# Side-chain requirements for a minibinder against an AAA+ ATPase domain-containing protein

The binder covers a largely helical surface of an AAA+ ATPase domain-containing protein, where exposed hydrophobic side chains lie among charged ones and loops form the margins. The binder has 77 residues and makes contact through its first two helices. All structures and effects on binding described here are computed, not measured, and may be mistaken.

Target sequence: MTRSIYIISGPAGVGKSTTSRKLVEHLDRSSYISGDDISHLPVNGRGKPWICQETHKLTWINILSLVKNLIEFNYDVVIDYVTFPTEANWLASELESINVRIIYVVFMVDDETIIRRDQLRDPTIQMGARSVILLNEFKEALKDERHILNTQAYSVDQIDEVIEEILNNNRFLIS

Starting binder sequence: MSKEEKYAREPISLIKEIAKDLAKKTGIPKEIIARPLFNLLYMLLDEAEKAKDDKEFDEKMESYIKAFKDLLKEAKQ

Folding the sequences together gives this model.
């Protein structure tokens, strides 16, 4: 059976974790990787992944290793992590010899919504100005809207509709 | 323009223009140029947040914005 890897990306506050956990529950044989959790495996000496190349690279090498193991044991994989096209394409190239589908989805909302949602988060995880910077970093990294799923208009009641879009729309497929 | 909007939006706008102009000049894809510029912005924000008070923070951010403006001017030449 051909297994799938779902990369659920986007800036903070767009519903990545909620959707990723629901997607995992929807799939019959599935696994969940929090990229943030993987990035925190180093404790002392850890740099911030968004500016520290060592931590960024180590995080992705670890994610790749886990994905290979999970696919070998016949699990679909849901990756909940801030992922740009560079990393998504790198992952696809490292998995080229393995027969898997890779689905890359970037959740997006407008700048006002990102700022408002960040202000409502626990202060210990708030990003401040970085939340709007990250949103616009995604806007510049994405050449077109192929991988964008705009979640601006979706309510929490409509998460099943988002999941159906991720599962059924071939535009999100990168390999 | 609010303080948050100024310190978030103006550098973003400058980075977009710098990446566009450097891409035209060098042939390197805009999205490849933009990424290190955003990484630089994160680093500059981290540095500004070490400021002892709001005045020092504002002075650092204004200086960084001027540096991006100067870089855009260079990129247009």
């Amino acid at each position: 059976m051909t297994r799938s890897i779902y990369i659920i990306s986007g800036p903070a506050g767009v519903g990545k974790s909620t959707t990723s956990r629901k997607l995992v529950e929807h799939l019959d044989r599935s696994s969940y990787i929090s990229g943030d959790d993987i990035s925190h495996l180093p404790v002392n000496g850890r740099g911030k992944p968004w500016i520290c190349q060592e931590t960024h690279k180590l995080t992705w090498i670890n994610i790749l290793s886990l994905v290979k193991n999970l696919i070998e044991f016949n699990y679909d994989v849901v990756i909940d992590y801030v992922t740009f096209p560079t990393e998504a394409n790198w992952l696809a190239s490292e998995l080229e010899s393995i027969n898997v589908r890779i689905i890359y989805v970037v959740f997006m909302v407008d700048d006002e919504t990102i700022i408002r949602r960040d202000q409502l988060r626990d202060p210990t995880i708030q990003m401040g100005a970085r939340s709007v910077i990250l949103l616009n970093e995604f806007k510049e990294a994405l050449k077109d809207e192929r991988h964008i799923l705009n979640t601006q208009a979706y309510s929490v009641d409509q998460i099943d509709e988002v999941i159906e879009e991720i599962l059924n729309n071939n535009r999100f497929l990168i390999s | 323009m609010s303080k948050e909007e100024k310190y978030a939006r103006e550098p973003i706008s400058l980075i977009k223009e710098i990446a566009k102009d450097l891409a035209k000049k060098t042939g390197i894809p805009k999205e490849i140029i933009a990424r290190p510029l955003f990484n630089l912005l994160y680093m500059l924000l981290d540095e500004a947040e070490k400021a002892k008070d709001d005045k020092e923070f504002d002075e650092k951010m204004e200086s960084y914005i001027k540096a991006f403006k100067d870089l855009l001017k260079e990129a247009k030449q």

Each variant carries several swaps in the binder and is compared with the template, the best design up to that point.

## 1. I12L, N39I and Y42E

Binder I12 rests against target V132, I133 and N136, while N39 grazes target W50, I51 and E137. Binder Y42 contacts target W50, R130 and I133 and hydrogen-bonds to E137 and the L134 backbone. Predicted binding is greatly reduced, and the variant cannot be placed reliably on the target. Y42E is a plausible cause, since it removes a well-connected ring and brings negative charge near target E137.

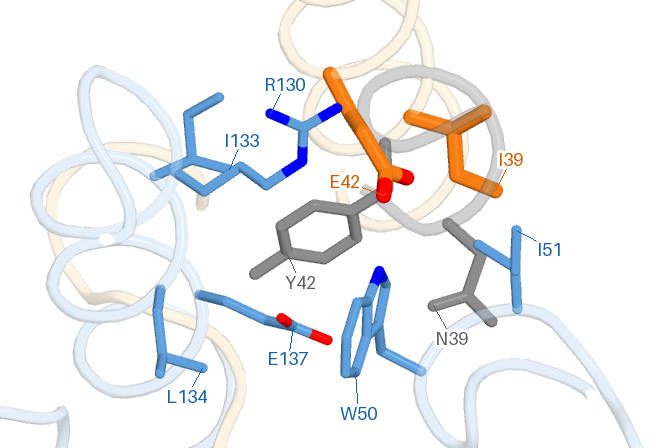
Y42E and N39I, overlaid on the template's pose near target W50, I133 and E137, with old side chains gray, new ones orange and target residues blue. Throughout, dashed lines are the polar contacts of just the one model drawn; the description keeps to bonds found in a majority of the models.

## 2. I12F and K16R

Beside binder I12 and its largely hydrophobic patch, K16 touches target E140 and hydrogen-bonds to N136. The swaps bring a large predicted loss, leaving the binder's position uncertain. Both enlarge a side chain, so crowding around target N136 is one possible explanation.

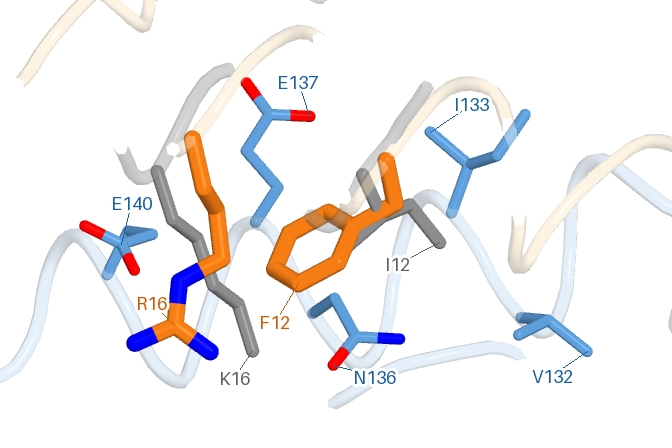
I12F and K16R beside target V132, I133, N136 and E140.

## 3. I12Y and F38M

Binder I12 and F38 share target I133 and N136, and F38 also reaches E137 and E140. This variant is a much poorer predicted binder, with no dependable model of the complex. Methionine keeps the hydrophobicity of F38 but lacks its flat face, and tyrosine may fit badly in the space that isoleucine fills.

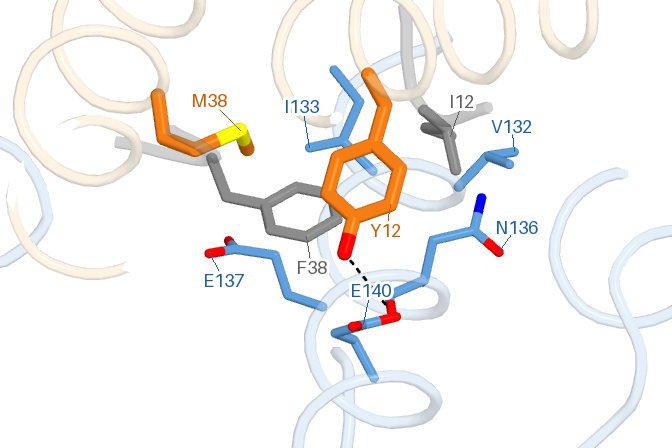
I12Y and F38M with target I133, N136, E137 and E140.

## 4. A8P and L45A

Binder A8 only brushes target A129, V132 and I133, whereas L45 lies against target R130. A large predicted loss follows, and no clear binding arrangement emerges. Proline lacks the amide hydrogen needed within a helix and may distort helix 1. Alanine, meanwhile, is probably too short to cover the arginine's hydrocarbon stem.

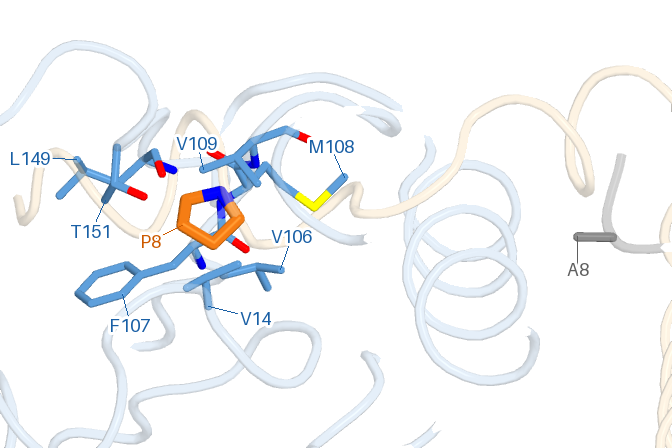
A8P, overlaid on the template's pose, with target residues including V106, F107 and M108.

## 5. F38I and L45D

These swaps replace the binder ring that spans target I133 to E140 and the leucine next to target R130. Predicted binding is sharply reduced, and the docking is unreliable. Aspartate might pair with arginine in principle, but it gives up hydrophobic surface, and branched isoleucine may not reproduce the reach of F38.

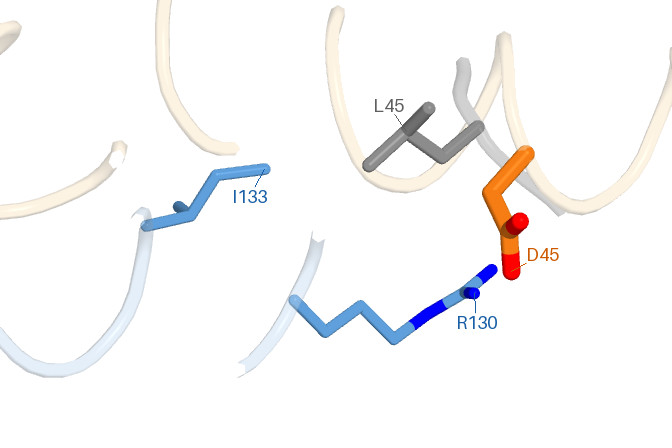
L45D, overlaid on the template's pose, near target R130 and I133.

## 6. R9Q and R35I

Binder R9 makes glancing contact with target D111 and I115. Binder R35 lies on target F84 and forms salt bridges with E87 and E137. The result is a far poorer predicted binder whose orientation is unresolved. Both swaps remove positive charge near acidic target residues, with R35I the likelier culprit because isoleucine cannot replace those salt bridges.

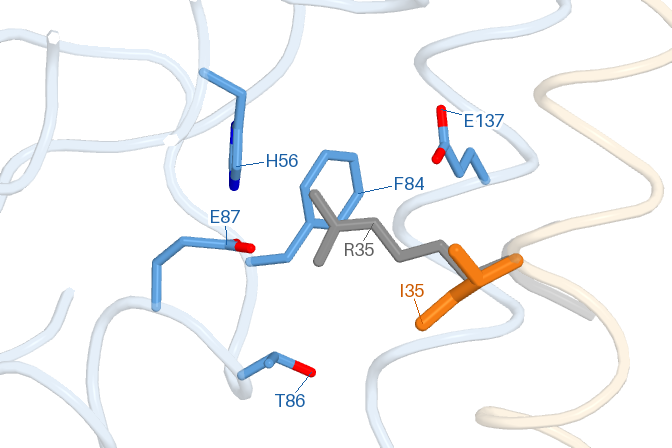
R35I, overlaid on the template's pose, with target F84, E87 and E137.

## 7. E4R and E49R

Binder E4 has no persistent partner on the target, while E49 forms a salt bridge with target R130. Reversing both charges gives a large predicted loss and no trustworthy complex. E49R probably turns an attraction to R130 into repulsion, although E4R could also contribute.

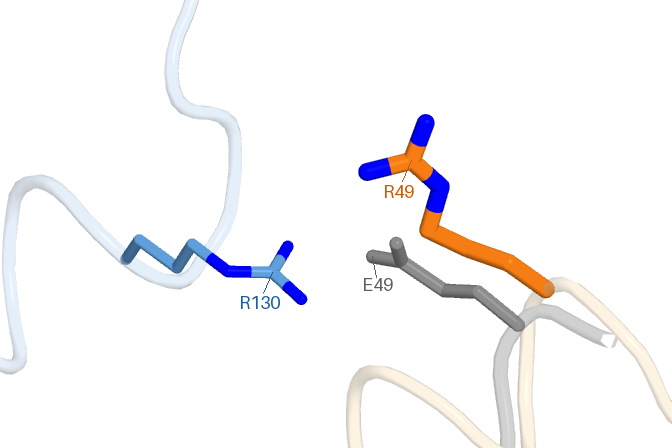
E49R, overlaid on the template's pose, beside target R130.

## 8. E31Q and N39T

Binder E31 touches target A141 and forms a salt bridge with K143, and N39 sits loosely by target W50, I51 and E137. Predicted binding is improved, and this variant becomes the template.

Binder Q31 stays against target A141 and K143 without the salt bridge, and T39 still only grazes W50 and I51. Elsewhere, binder A8 settles on target V132, but K16 loses N136 and K30 loses its salt bridge to E140. These contacts do not readily explain the gain, though they suggest that the ion pair with K143 is dispensable.

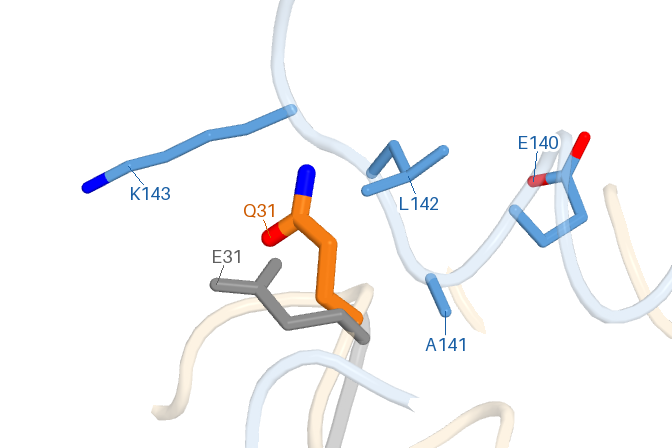
E31Q near target E140, A141 and K143.

## 9. E5I and S63G

In the new template, binder E5 touches target I115, and S63, in helix 3, has no steady contact. Predicted binding is reduced substantially, with no well-defined placement. Glycine's flexibility tends to weaken helices, so S63G may unsettle the binder's fold, but this pair cannot separate the two effects.

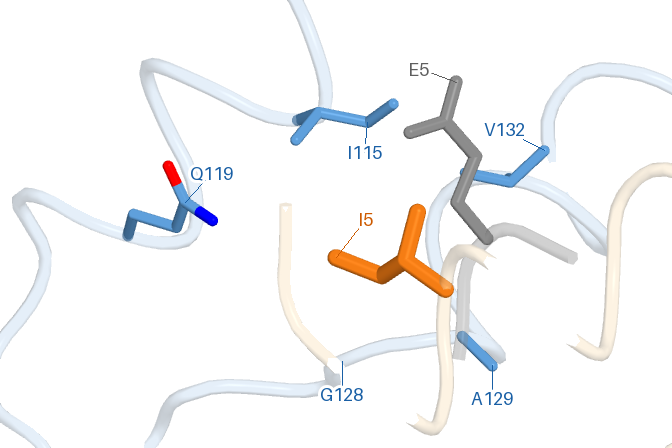
E5I with target I115, A129 and V132.

## 10. I12L and F38Y

Binder I12 and F38 both lie against target I133 and N136. Although the swaps are chemically conservative, the predicted loss is large and the binding geometry indeterminate. Leucine moves a branch point and tyrosine adds a hydroxyl, which suggests that at least one of these positions is sensitive to exact shape or polarity.

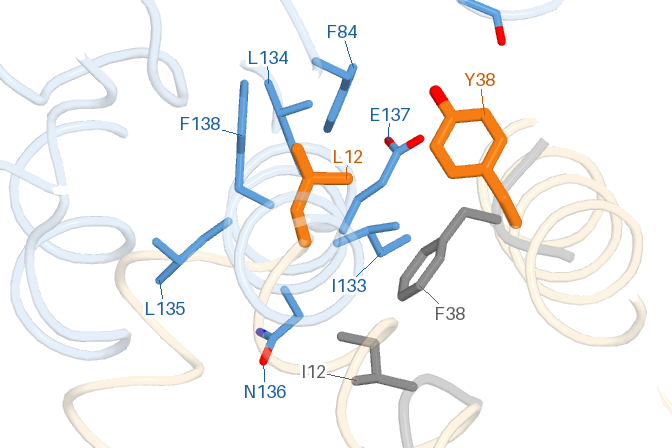
F38Y and I12L, overlaid on the template's pose, with target residues including I133, N136 and E137.

## 11. E5R, F38T and D46T

Binder E5 contacts target I115, F38 covers the stretch from I133 to E140, and D46 forms a salt bridge with target K48. Together the swaps make a much poorer predicted binder, which finds no convincing position. Threonine supplies neither the breadth of phenylalanine nor the charge of aspartate, so either swap could account for the loss. The role of E5R is unknown.

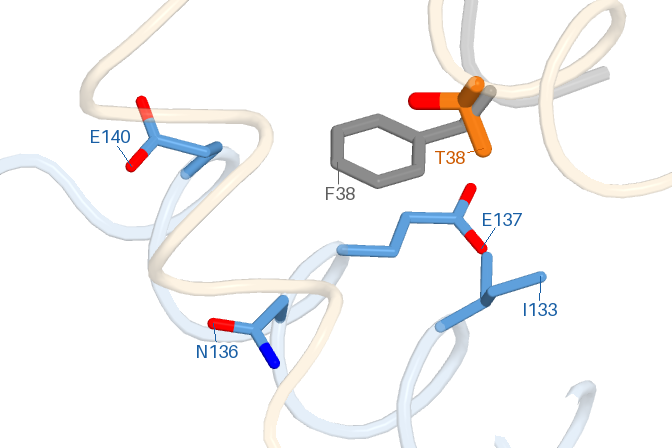
F38T, overlaid on the template's pose, near target I133, N136, E137 and E140.

## 12. K16Y and F38K

Binder K16 and F38 both touch target E140, with F38 extending to I133. Predicted binding is heavily reduced, and the modelled complex is too uncertain to interpret. Lysine at 38 might seem suited to the nearby glutamates, but any attraction apparently fails to offset the loss of the ring, the change at 16, or both.

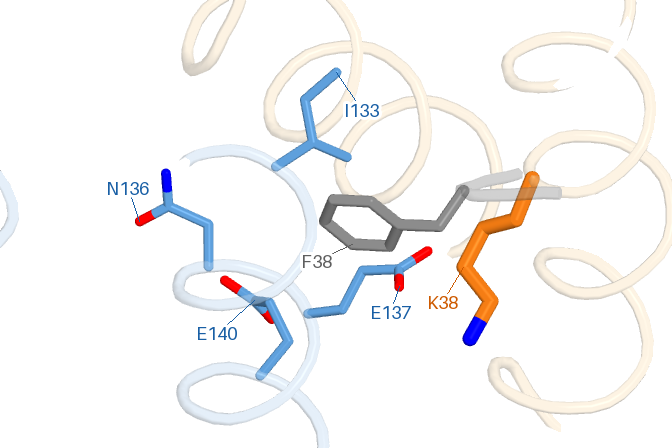
F38K with target I133, N136, E137 and E140.

## 13. K6Q, P11I and D21N

Binder K6, P11 and D21 all belong to helix 1, and none contacts the target consistently. The variant shows a predicted gain and takes over as the template.

The new side chains also lack steady target contacts. However, binder K16 regains its hydrogen bond to target N136 and Y42 reaches I51, while A8 leaves V132. The benefit is probably indirect: replacing proline could regularize the helix just before binder I12, though P11I is not tested alone.

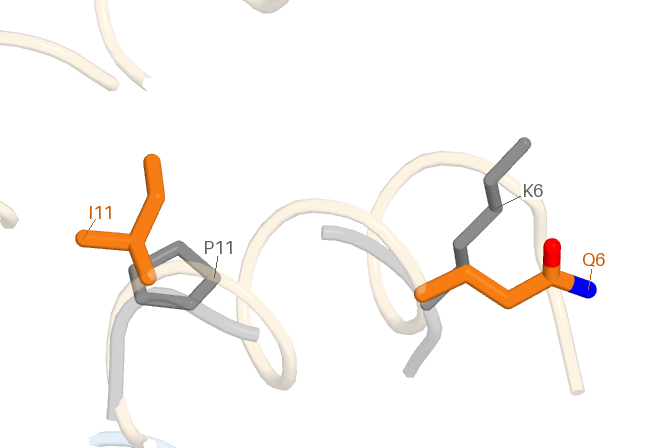
K6Q and P11I, with no target residue close enough to be drawn.

## 14. F38Y and Y42S

Binder F38 spans target I133, N136, E137 and E140. Binder Y42 contacts target W50, I51, R130 and I133 and hydrogen-bonds to L134 and E137. Changing both produces a large predicted loss.

Binder Y38 keeps target N136, E137 and E140 but loses I133. Binder S42 merely skims the old tyrosine site and makes neither hydrogen bond. New contacts from binder R9 to target V132, and from K30 and A34 to E140, do not compensate, and K16 loses E140. The likely cause is poorer coverage of the hydrophobic center.

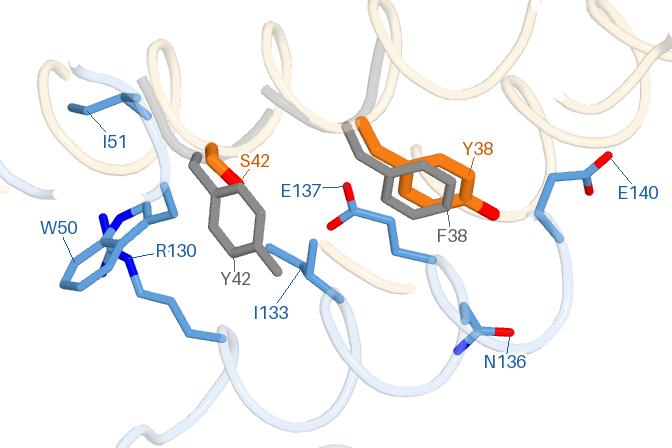
Y42S and F38Y with target W50, I51, I133 and E137.

## 15. A34I and L41I

Binder A34 is barely within reach of target E140, and L41 rests on target I133. Predicted binding is greatly reduced.

Binder I34 now presses against target E140, and I41 retains I133. Binder K16 trades its hydrogen bond to target N136 for a salt bridge with E140, R35 trades F84 for a hydrogen bond to T86, Q31 loses A141, and T39 gains I51. The contacts give no clear explanation, but two additional β-branched residues may shift or strain helix 2.

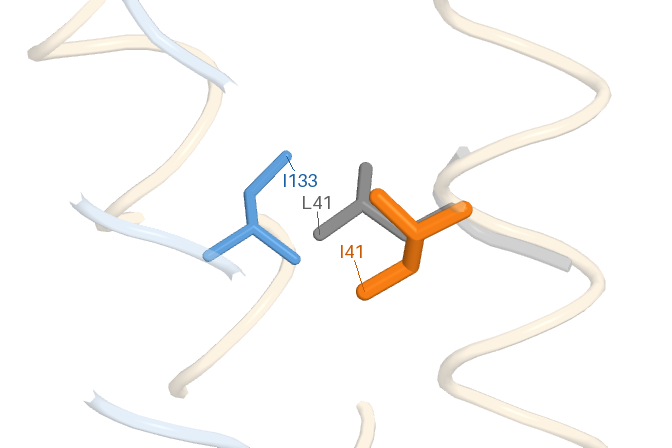
L41I beside target I133.

## 16. E5I and D54E

Binder E5 now touches target A129, while D54, in helix 3, has no lasting contact. This variant is a better predicted binder and becomes the template.

Binder I5 contacts both target I115 and A129, a nonpolar pair that should suit isoleucine better than glutamate. Binder R9 gains a salt bridge with target E112, and T39 meets I51. Binder E54 still has no steady partner, but glutamate favors helices more than aspartate does and may share the credit. Since E5I also appears in variant 9, that loss more likely reflects S63G, although the templates differ.

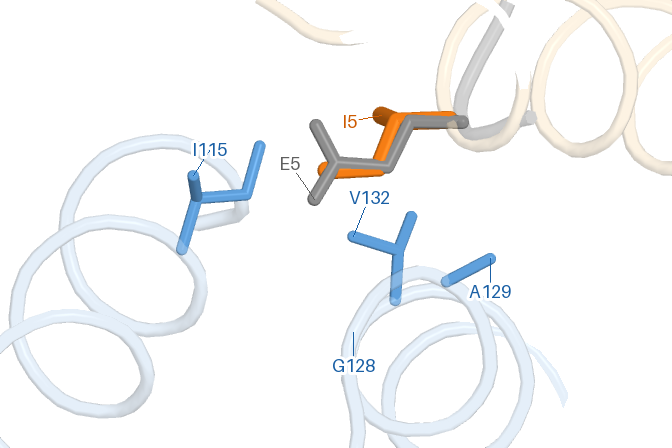
E5I with target I115, G128, A129 and V132.

## The resulting design

Variant 16 is the best design overall, carrying E5I, K6Q, P11I, D21N, E31Q, N39T and D54E. Its predicted binding is greatly improved over the start, and its interface is modelled with confidence.

Final binder sequence: MSKEIQYAREIISLIKEIAKNLAKKTGIPKQIIARPLFTLLYMLLDEAEKAKDEKEFDEKMESYIKAFKDLLKEAKQ

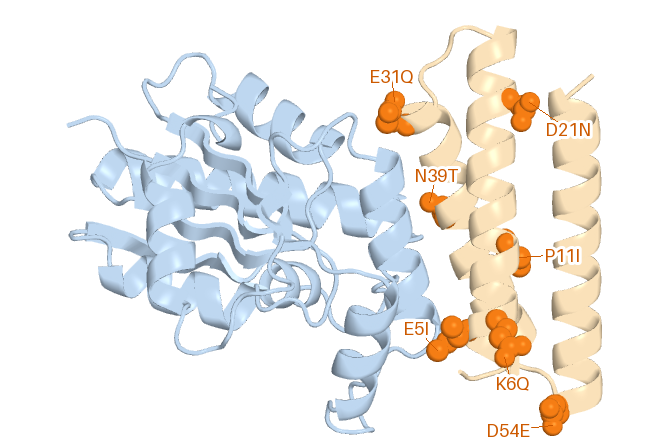
The final complex, with the target pale blue, the binder pale orange and side chains that differ from the start as orange spheres.

## What the target wants from a binder

The predictions favor a hydrophobic center built around target I133, with isoleucine at binder position 12, phenylalanine at 38, leucine at 41 and 45, and tyrosine at 42 for both its ring and its hydrogen bonds. Every variant that alters one of these shows a large predicted loss, although no swap is tested singly.

Around this center, the predictions favor complementary charge. Binder R35 faces target E87, R9 faces D111 and E112, and acidic D46 and E49 serve the basic patch of K48 and R130. At the margins, isoleucine at binder position 5 suits target I115 and A129, threonine at 39 fits beside I51, and neutral glutamine suffices at 31.

The changes to avoid, on these predictions, are reshaping the central side chains even conservatively, removing or reversing the charges at binder positions 35, 46 and 49, and introducing proline or glycine into the helices.